The target is a bacterial MIP18 family-like domain-containing protein.

Target sequence: MEASVISLFRCAMNELENAILEKLRTVIDPETNLDVIRMRLVDHLSVNAEGQVNYLFRPSSFLCPIAIPLALAIKKAVSEVNGVTSQKITVDSFIMAKELENLLNEESSHENSRNSRTESRP

Starting binder sequence: QKIKKKFKKLFRELIKKNGDSSSIVYEYFASFLDFVDKQDFSDKEIEKAFKLFIKLAKKILKLQ

Predicted complex (target, then binder):
Amino acid sequence: MEASVISLFRCAMNELENAILEKLRTVIDPETNLDVIRMRLVDHLSVNAEGQVNYLFRPSSFLCPIAIPLALAIKKAVSEVNGVTSQKITVDSFIMAKELENLLNEESSHENSRNSRTESRP
Amino acid sequence: QKIKKKFKKLFRELIKKNGDSSSIVYEYFASFLDFVDKQDFSDKEIEKAFKLFIKLAKKILKLQ
Repeated sequence: MEASVISLFRCAMNELENAILEKLRTVIDPETNLDVIRMRLVDHLSVNAEGQVNYLFRPSSFLCPIAIPLALAIKKAVSEVNGVTSQKITVDSFIMAKELENLLNEESSHENSRNSRTESRP
Repeated sequence: QKIKKKFKKLFRELIKKNGDSSSIVYEYFASFLDFVDKQDFSDKEIEKAFKLFIKLAKKILKLQ
């Protein structure tokens, strides 16, 4: 594989990541009136070759009253970016972290992996 | 709208059972509703968010 092809692929992935970050700057925490990126509520954001986005959501307080709908708003914003196919979300520093994480991931992927229902070939 | 009305009723019943010690939870619910009202969420999304919020409210009331 030519090095120039690998560089173009990495450039395209960087552009998708930047588009996601720019979209997230439109999601505002109403308690601070700052976007969720400036607030550092979204961390470790990455995107793979298949368009799956991974990130950590960490609300600003352990009992944050709006953490649940804020996480949903973040998920919705990411899903609207062209090229995003699925999301894998980790939640930390919240009293309902596991439950929220389960809620966010329960329909997070559109899988065309109905697979190759095609012929199995050894 | 119908789903929000249902959950407002459920929340009022929760608070009624816990008396006056629930003032912080009232403030939290008001913040929750205000933010949800500003979003373009589906009824399914609102239902999931609210059910989880009720669990959060119950935990806060236990910590009292």

Every structure and binding outcome here is a prediction, with no experimental measurement behind it.

With isoleucine in place of Phe35 and glycine in place of Asp40, the binder is predicted to be far inferior to the starting design, which remains the incumbent. Ile35 meets the same target residues as phenylalanine (Pro30, Ile66, Pro69 and Leu70), while Gly40 gives up a faint contact with target Lys76. Binder Tyr28, Ser31 and Val36 also lose contacts. A smaller hydrophobe may fill the site poorly, or glycine may loosen the loop.

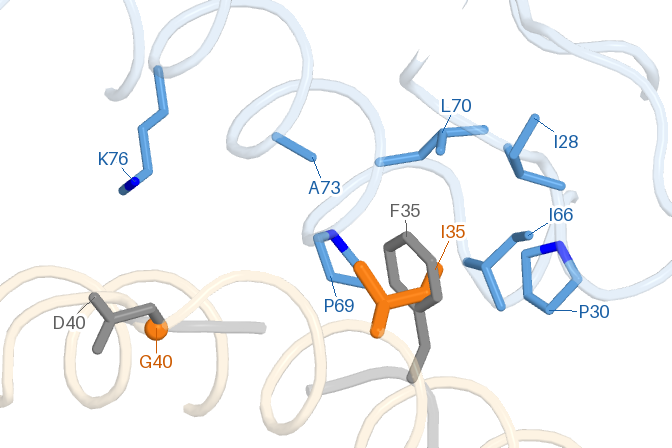
Ile35 and Gly40 near target Pro30, Ile66, Pro69, Leu70 and Lys76, with old side chains gray, new ones orange and target residues blue. Dashes in these pictures mark polar contacts in a single prediction; some don't hold up in repeat predictions, and the text doesn't count them.

The second trial puts leucine in place of Phe41 and methionine in place of Ala49, and the incumbent is computed to be much the better binder. Met49 reaches target Ile68, Pro69 and Leu72, but Leu41 abandons the surface that the ring covers at target Pro69, Leu72 and Ala73. The methionine may fail to compensate, or may itself crowd the loop.

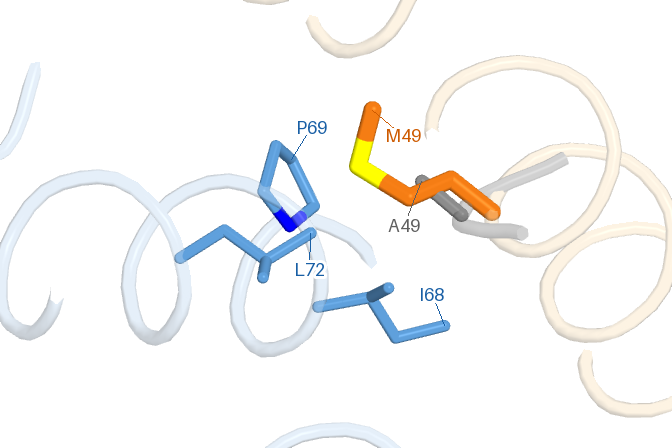
Methionine in place of Ala49, near target Ile68, Pro69 and Leu72.

Proline in place of Ala49, with glutamine in place of Leu52, seems to hurt predicted binding badly. Pro49 gains contacts with the target, and Gln52 hydrogen-bonds to the backbone of target Glu99 but loses target Leu100. Proline disrupts helices and an amide is costly to bury among hydrophobic side chains, so either could be responsible.

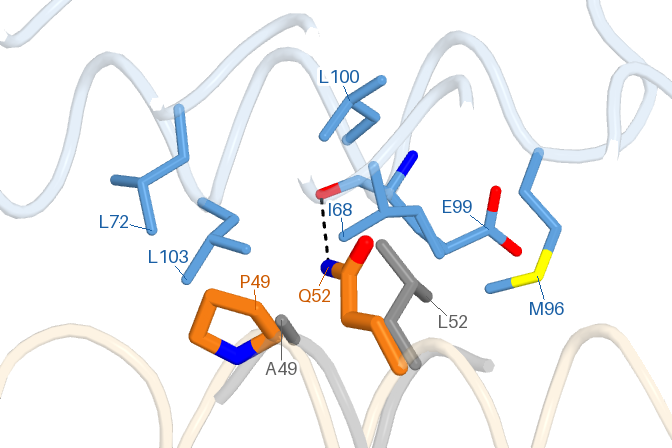
Pro49 and Gln52 near target Ile68, Leu72, Glu99, Leu100 and Leu103.

What valine in place of both Leu56 and Ala57 does to modelled binding is strengthen it, and this variant becomes the incumbent. Leu56 contacts only target Met96, whereas Val56 also meets Pro65, Phe94 and Ile95. The shorter, branched side chain may let the binder's third helix settle closer. Val57 makes no lasting contact with the target, though an indirect contribution remains possible.

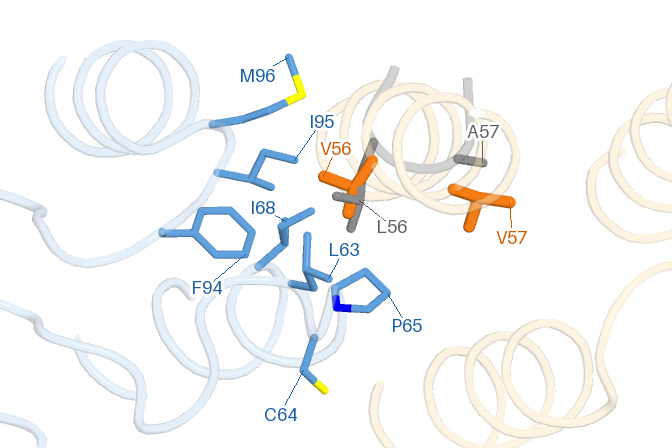
Val56 and Val57, with target Pro65, Phe94, Ile95 and Met96.

Against this new incumbent, tyrosine in place of Phe53 is predicted to be far weaker. Both rings lie against target Pro65, and the contacts do not explain the decline. The only chemical difference is a hydroxyl, which may be buried without a hydrogen-bonding partner.

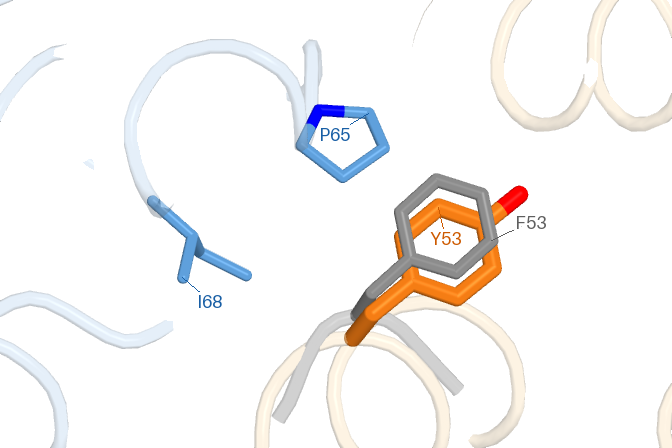
Tyrosine in place of Phe53, near target Pro65 and Ile68.

Under alanine in place of Phe41 and phenylalanine in place of Lys55, the interface is expected to weaken. Ala41 retains none of the ring's contacts with target Leu72, Ala73 and Lys76, and the backbone of binder Asp40 loses its hydrogen bond to that lysine. Phe55 simply keeps the contact with target Met96, so the vacated loop site is the likelier cause.

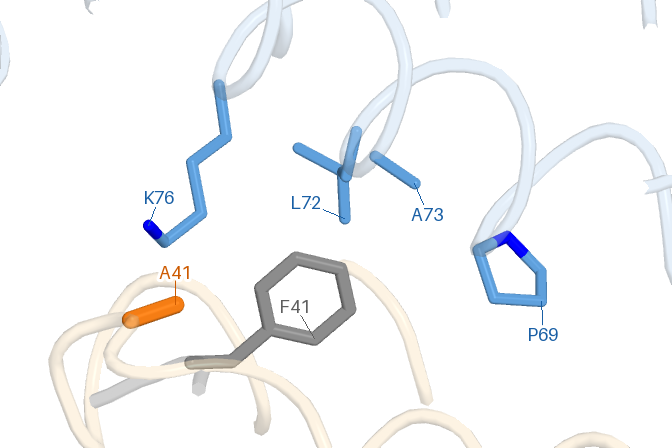
Alanine in place of Phe41, near target Leu72, Ala73 and Lys76.

With leucine in place of Phe41 and serine in place of Ala49, the model gives an inferior binder. Leu41 holds only target Leu72, and Ser49, like alanine, just grazes the target. Binder Asp40 again loses its hydrogen bond, and now lies near the like charge of target Glu80. Leucine may be too small to hold this loop in position.

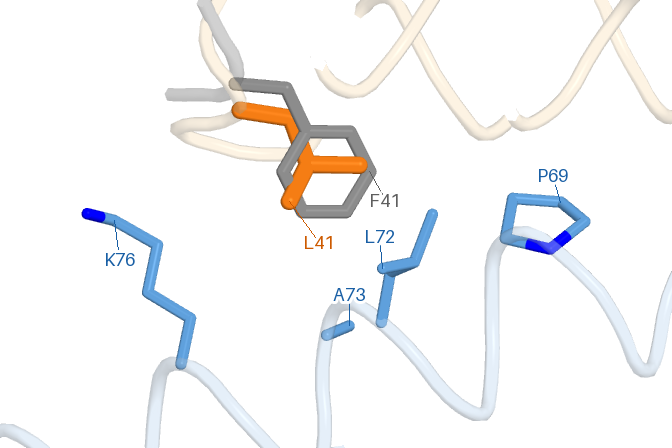
Leucine in place of Phe41, near target Leu72, Ala73 and Lys76.

Between the incumbent and a variant with asparagine in place of Gln39, neither is predicted to bind better. Both amides only brush target Ala73, so shortening this loop side chain apparently sacrifices little. The incumbent stays.

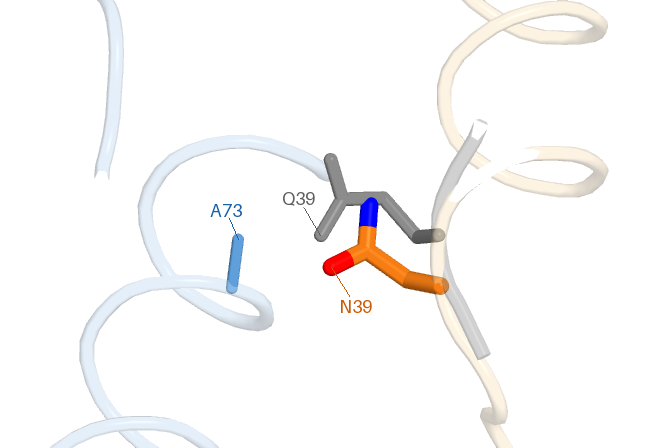
Asparagine in place of Gln39, near target Ala73.

Isoleucine in place of Tyr28, with asparagine in place of Lys59, appears to hurt computed binding. Ile28 keeps target Pro65 but loses Cys64, and Asn59 keeps target Ile95 but loses Met96. Each mutation shortens a side chain and uncovers nonpolar surface, so either or both may matter.

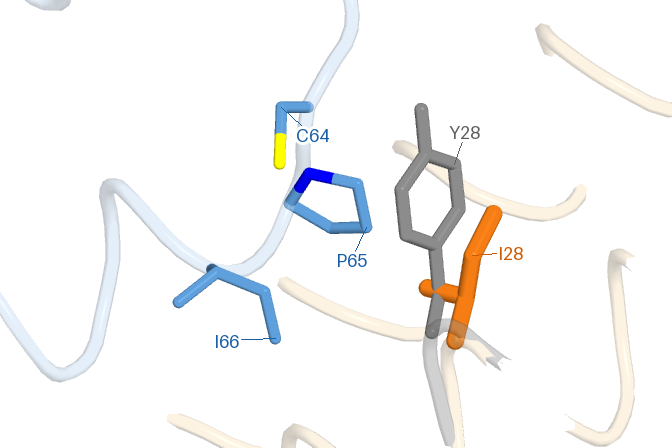
Isoleucine in place of Tyr28, near target Cys64, Pro65 and Ile66.

The predicted effect of asparagine in place of Asp40 and glutamate in place of Lys44 is to leave binding about as it is, and neither is kept. Asn40 loses the backbone hydrogen bond to target Lys76, while position 44 stays clear of the target with either charge. That hydrogen bond therefore looks dispensable.

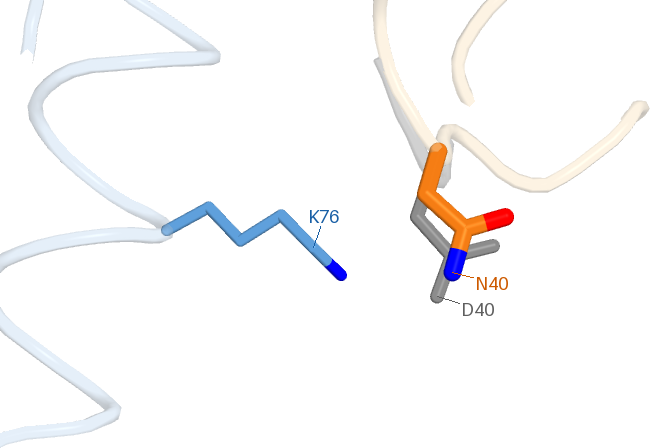
Asparagine in place of Asp40, near target Lys76.

Set against the incumbent, phenylalanine in place of Tyr28 with isoleucine in place of Phe41 is modelled as much weaker. Phe28 preserves the contacts with target Cys64 and Pro65, whereas Ile41 keeps target Leu72 but loses Ala73 and Lys76. Suspicion again falls on position 41, although removal of the tyrosine hydroxyl is not tested separately.

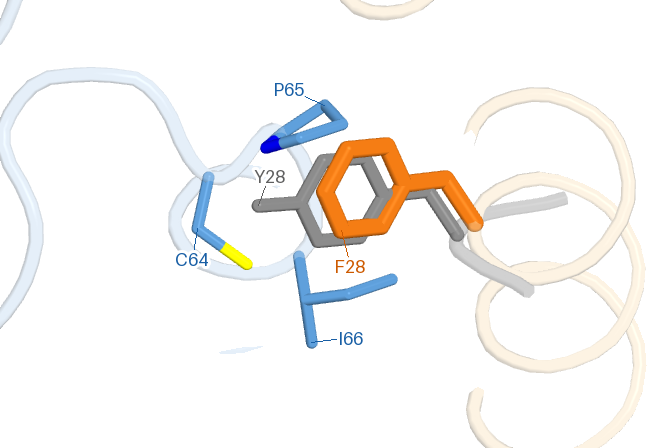
Phenylalanine in place of Tyr28, near target Cys64, Pro65 and Ile66.

Under tryptophan in place of Tyr28, the predicted interface becomes neither stronger nor weaker, and tyrosine stays. The indole covers the same target residues, Cys64 and Pro65. This site on the second helix seems to have room for a larger ring without rewarding it.

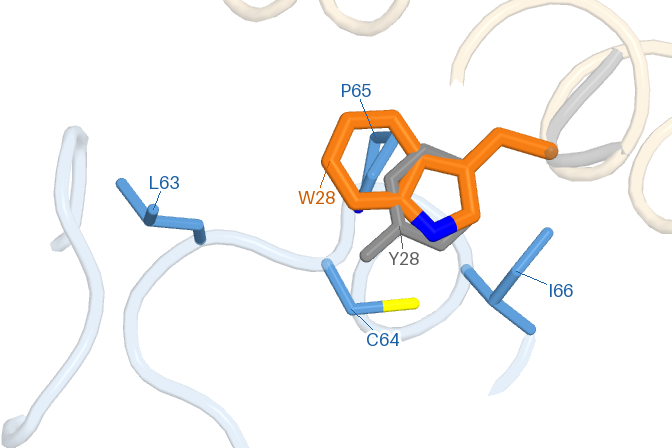
Tryptophan in place of Tyr28, near target Leu63, Cys64, Pro65 and Ile66.

With leucine in place of Glu45, the binder is expected to be roughly equivalent, and the incumbent is retained. Glutamate only skims target Leu72, while leucine rests against both it and target Glu107. Binder Asp40 loses its hydrogen bond, and the added packing brings no evident net gain.

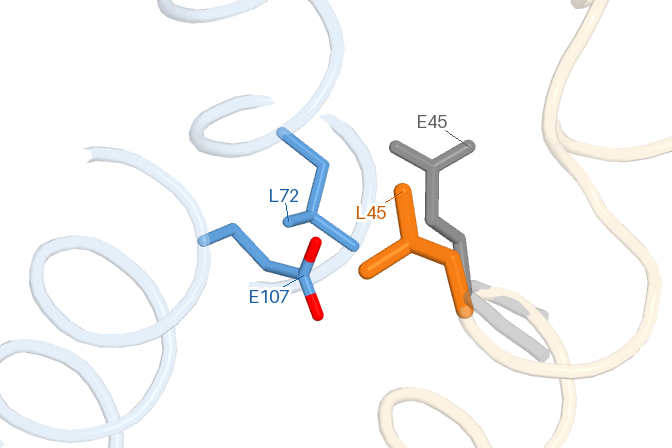
Leucine in place of Glu45, near target Leu72 and Glu107.

Of the incumbent and a variant with asparagine in place of Gly19, neither is the better binder in the model. This loop position makes no sustained contact with the target in either form, and the glycine stays.

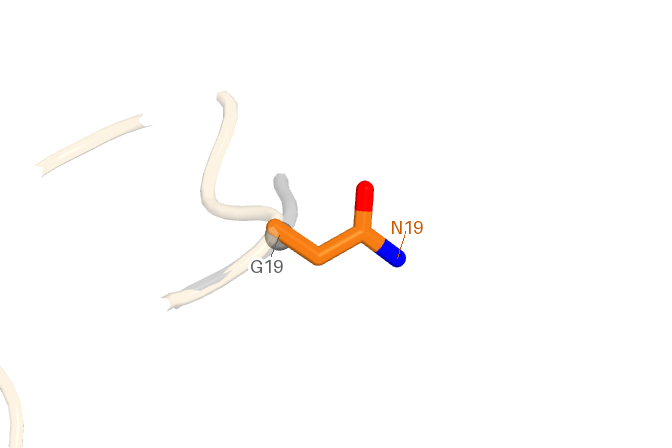
Asparagine in place of Gly19, with no target residue close enough to draw.

Phenylalanine in place of Leu52, with lysine in place of the binder's Leu63, seems to harm predicted binding severely. Phe52 keeps target Ile68, Met96, Glu99 and Leu100 and adds Leu103, but Lys63 loses contact with the target's own Leu63. Binder Val56 also parts from target Ile95. The ring may wedge the helix away, or the lost leucine pairing may be costly.

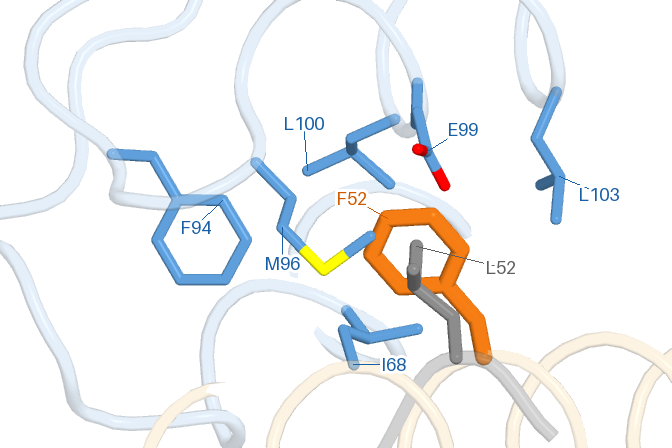
Phenylalanine in place of Leu52, near target Ile68, Met96, Glu99, Leu100 and Leu103.

What leucine in place of Ser31 does is strengthen computed binding, and the variant becomes the incumbent. Serine contacts only target Ile66, whereas leucine also reaches Pro30, with no other contacts changing. This single mutation probably helps by burying nonpolar surface that a small polar side chain leaves open.

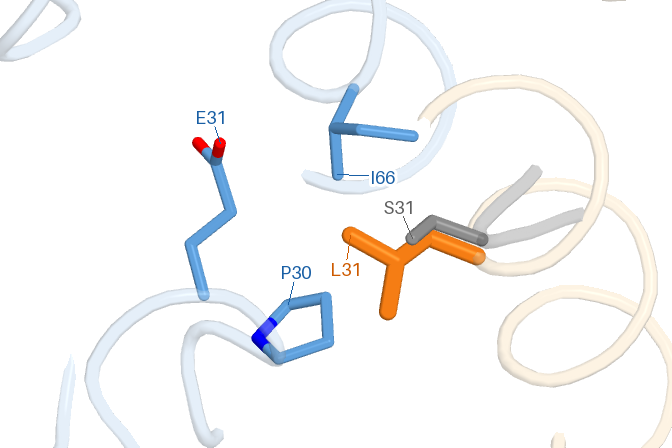
Leucine in place of Ser31, near target Pro30, Glu31 and Ile66.

The best design overall thus carries Leu31, Val56 and Val57. It is predicted to bind better than the starting design, and its interface is modelled with confidence.

Final binder sequence: QKIKKKFKKLFRELIKKNGDSSSIVYEYFALFLDFVDKQDFSDKEIEKAFKLFIKVVKKILKLQ

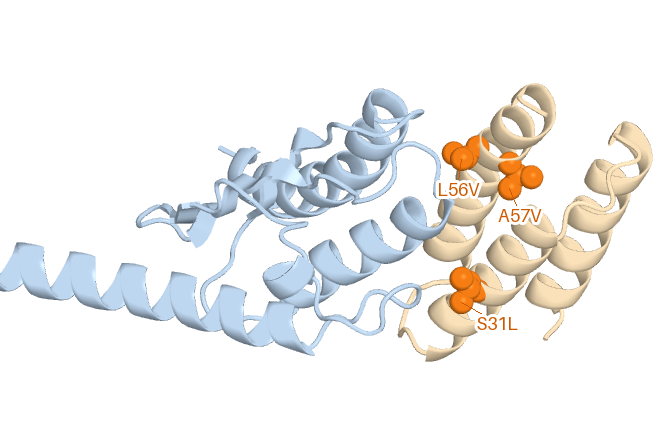
The final complex, with the target pale blue, the binder pale orange and the side chains that differ from the start as orange spheres.

The predictions favor closely fitted hydrophobic side chains around the target's Pro65 to Ala73 stretch and its Phe94 to Leu103 surface. On the binder's second helix, they favor tyrosine or tryptophan at 28 over target Cys64 and Pro65, and leucine at 31 against target Pro30 and Ile66, with Phe32 and Phe35 covering target Pro69. In the following loop, Phe41 spans target Leu72, Ala73 and Lys76. Every variant that shrinks it fares worse, although each carries another mutation.

On the third helix, the favored set is Leu52 against target Ile68 and Leu100, Phe53 against target Pro65, and a compact Val56, introduced together with Val57, beside target Phe94 to Met96. Binder Lys48 and Lys55 form salt bridges with target Glu106 and Glu99, while binder Lys59, Ile60 and Leu63 extend the nonpolar contact. Binder positions 19, 39, 40, 44 and 45 tolerate certain substitutions without predicted benefit.

The clearest thing to avoid is tyrosine at 53. Paired mutations also argue, less directly, against a smaller residue at 35 or 59, glycine at 40, proline at 49, a polar or bulkier residue at 52, and lysine at 63. In these models, extra contacts alone do not ensure a better binder.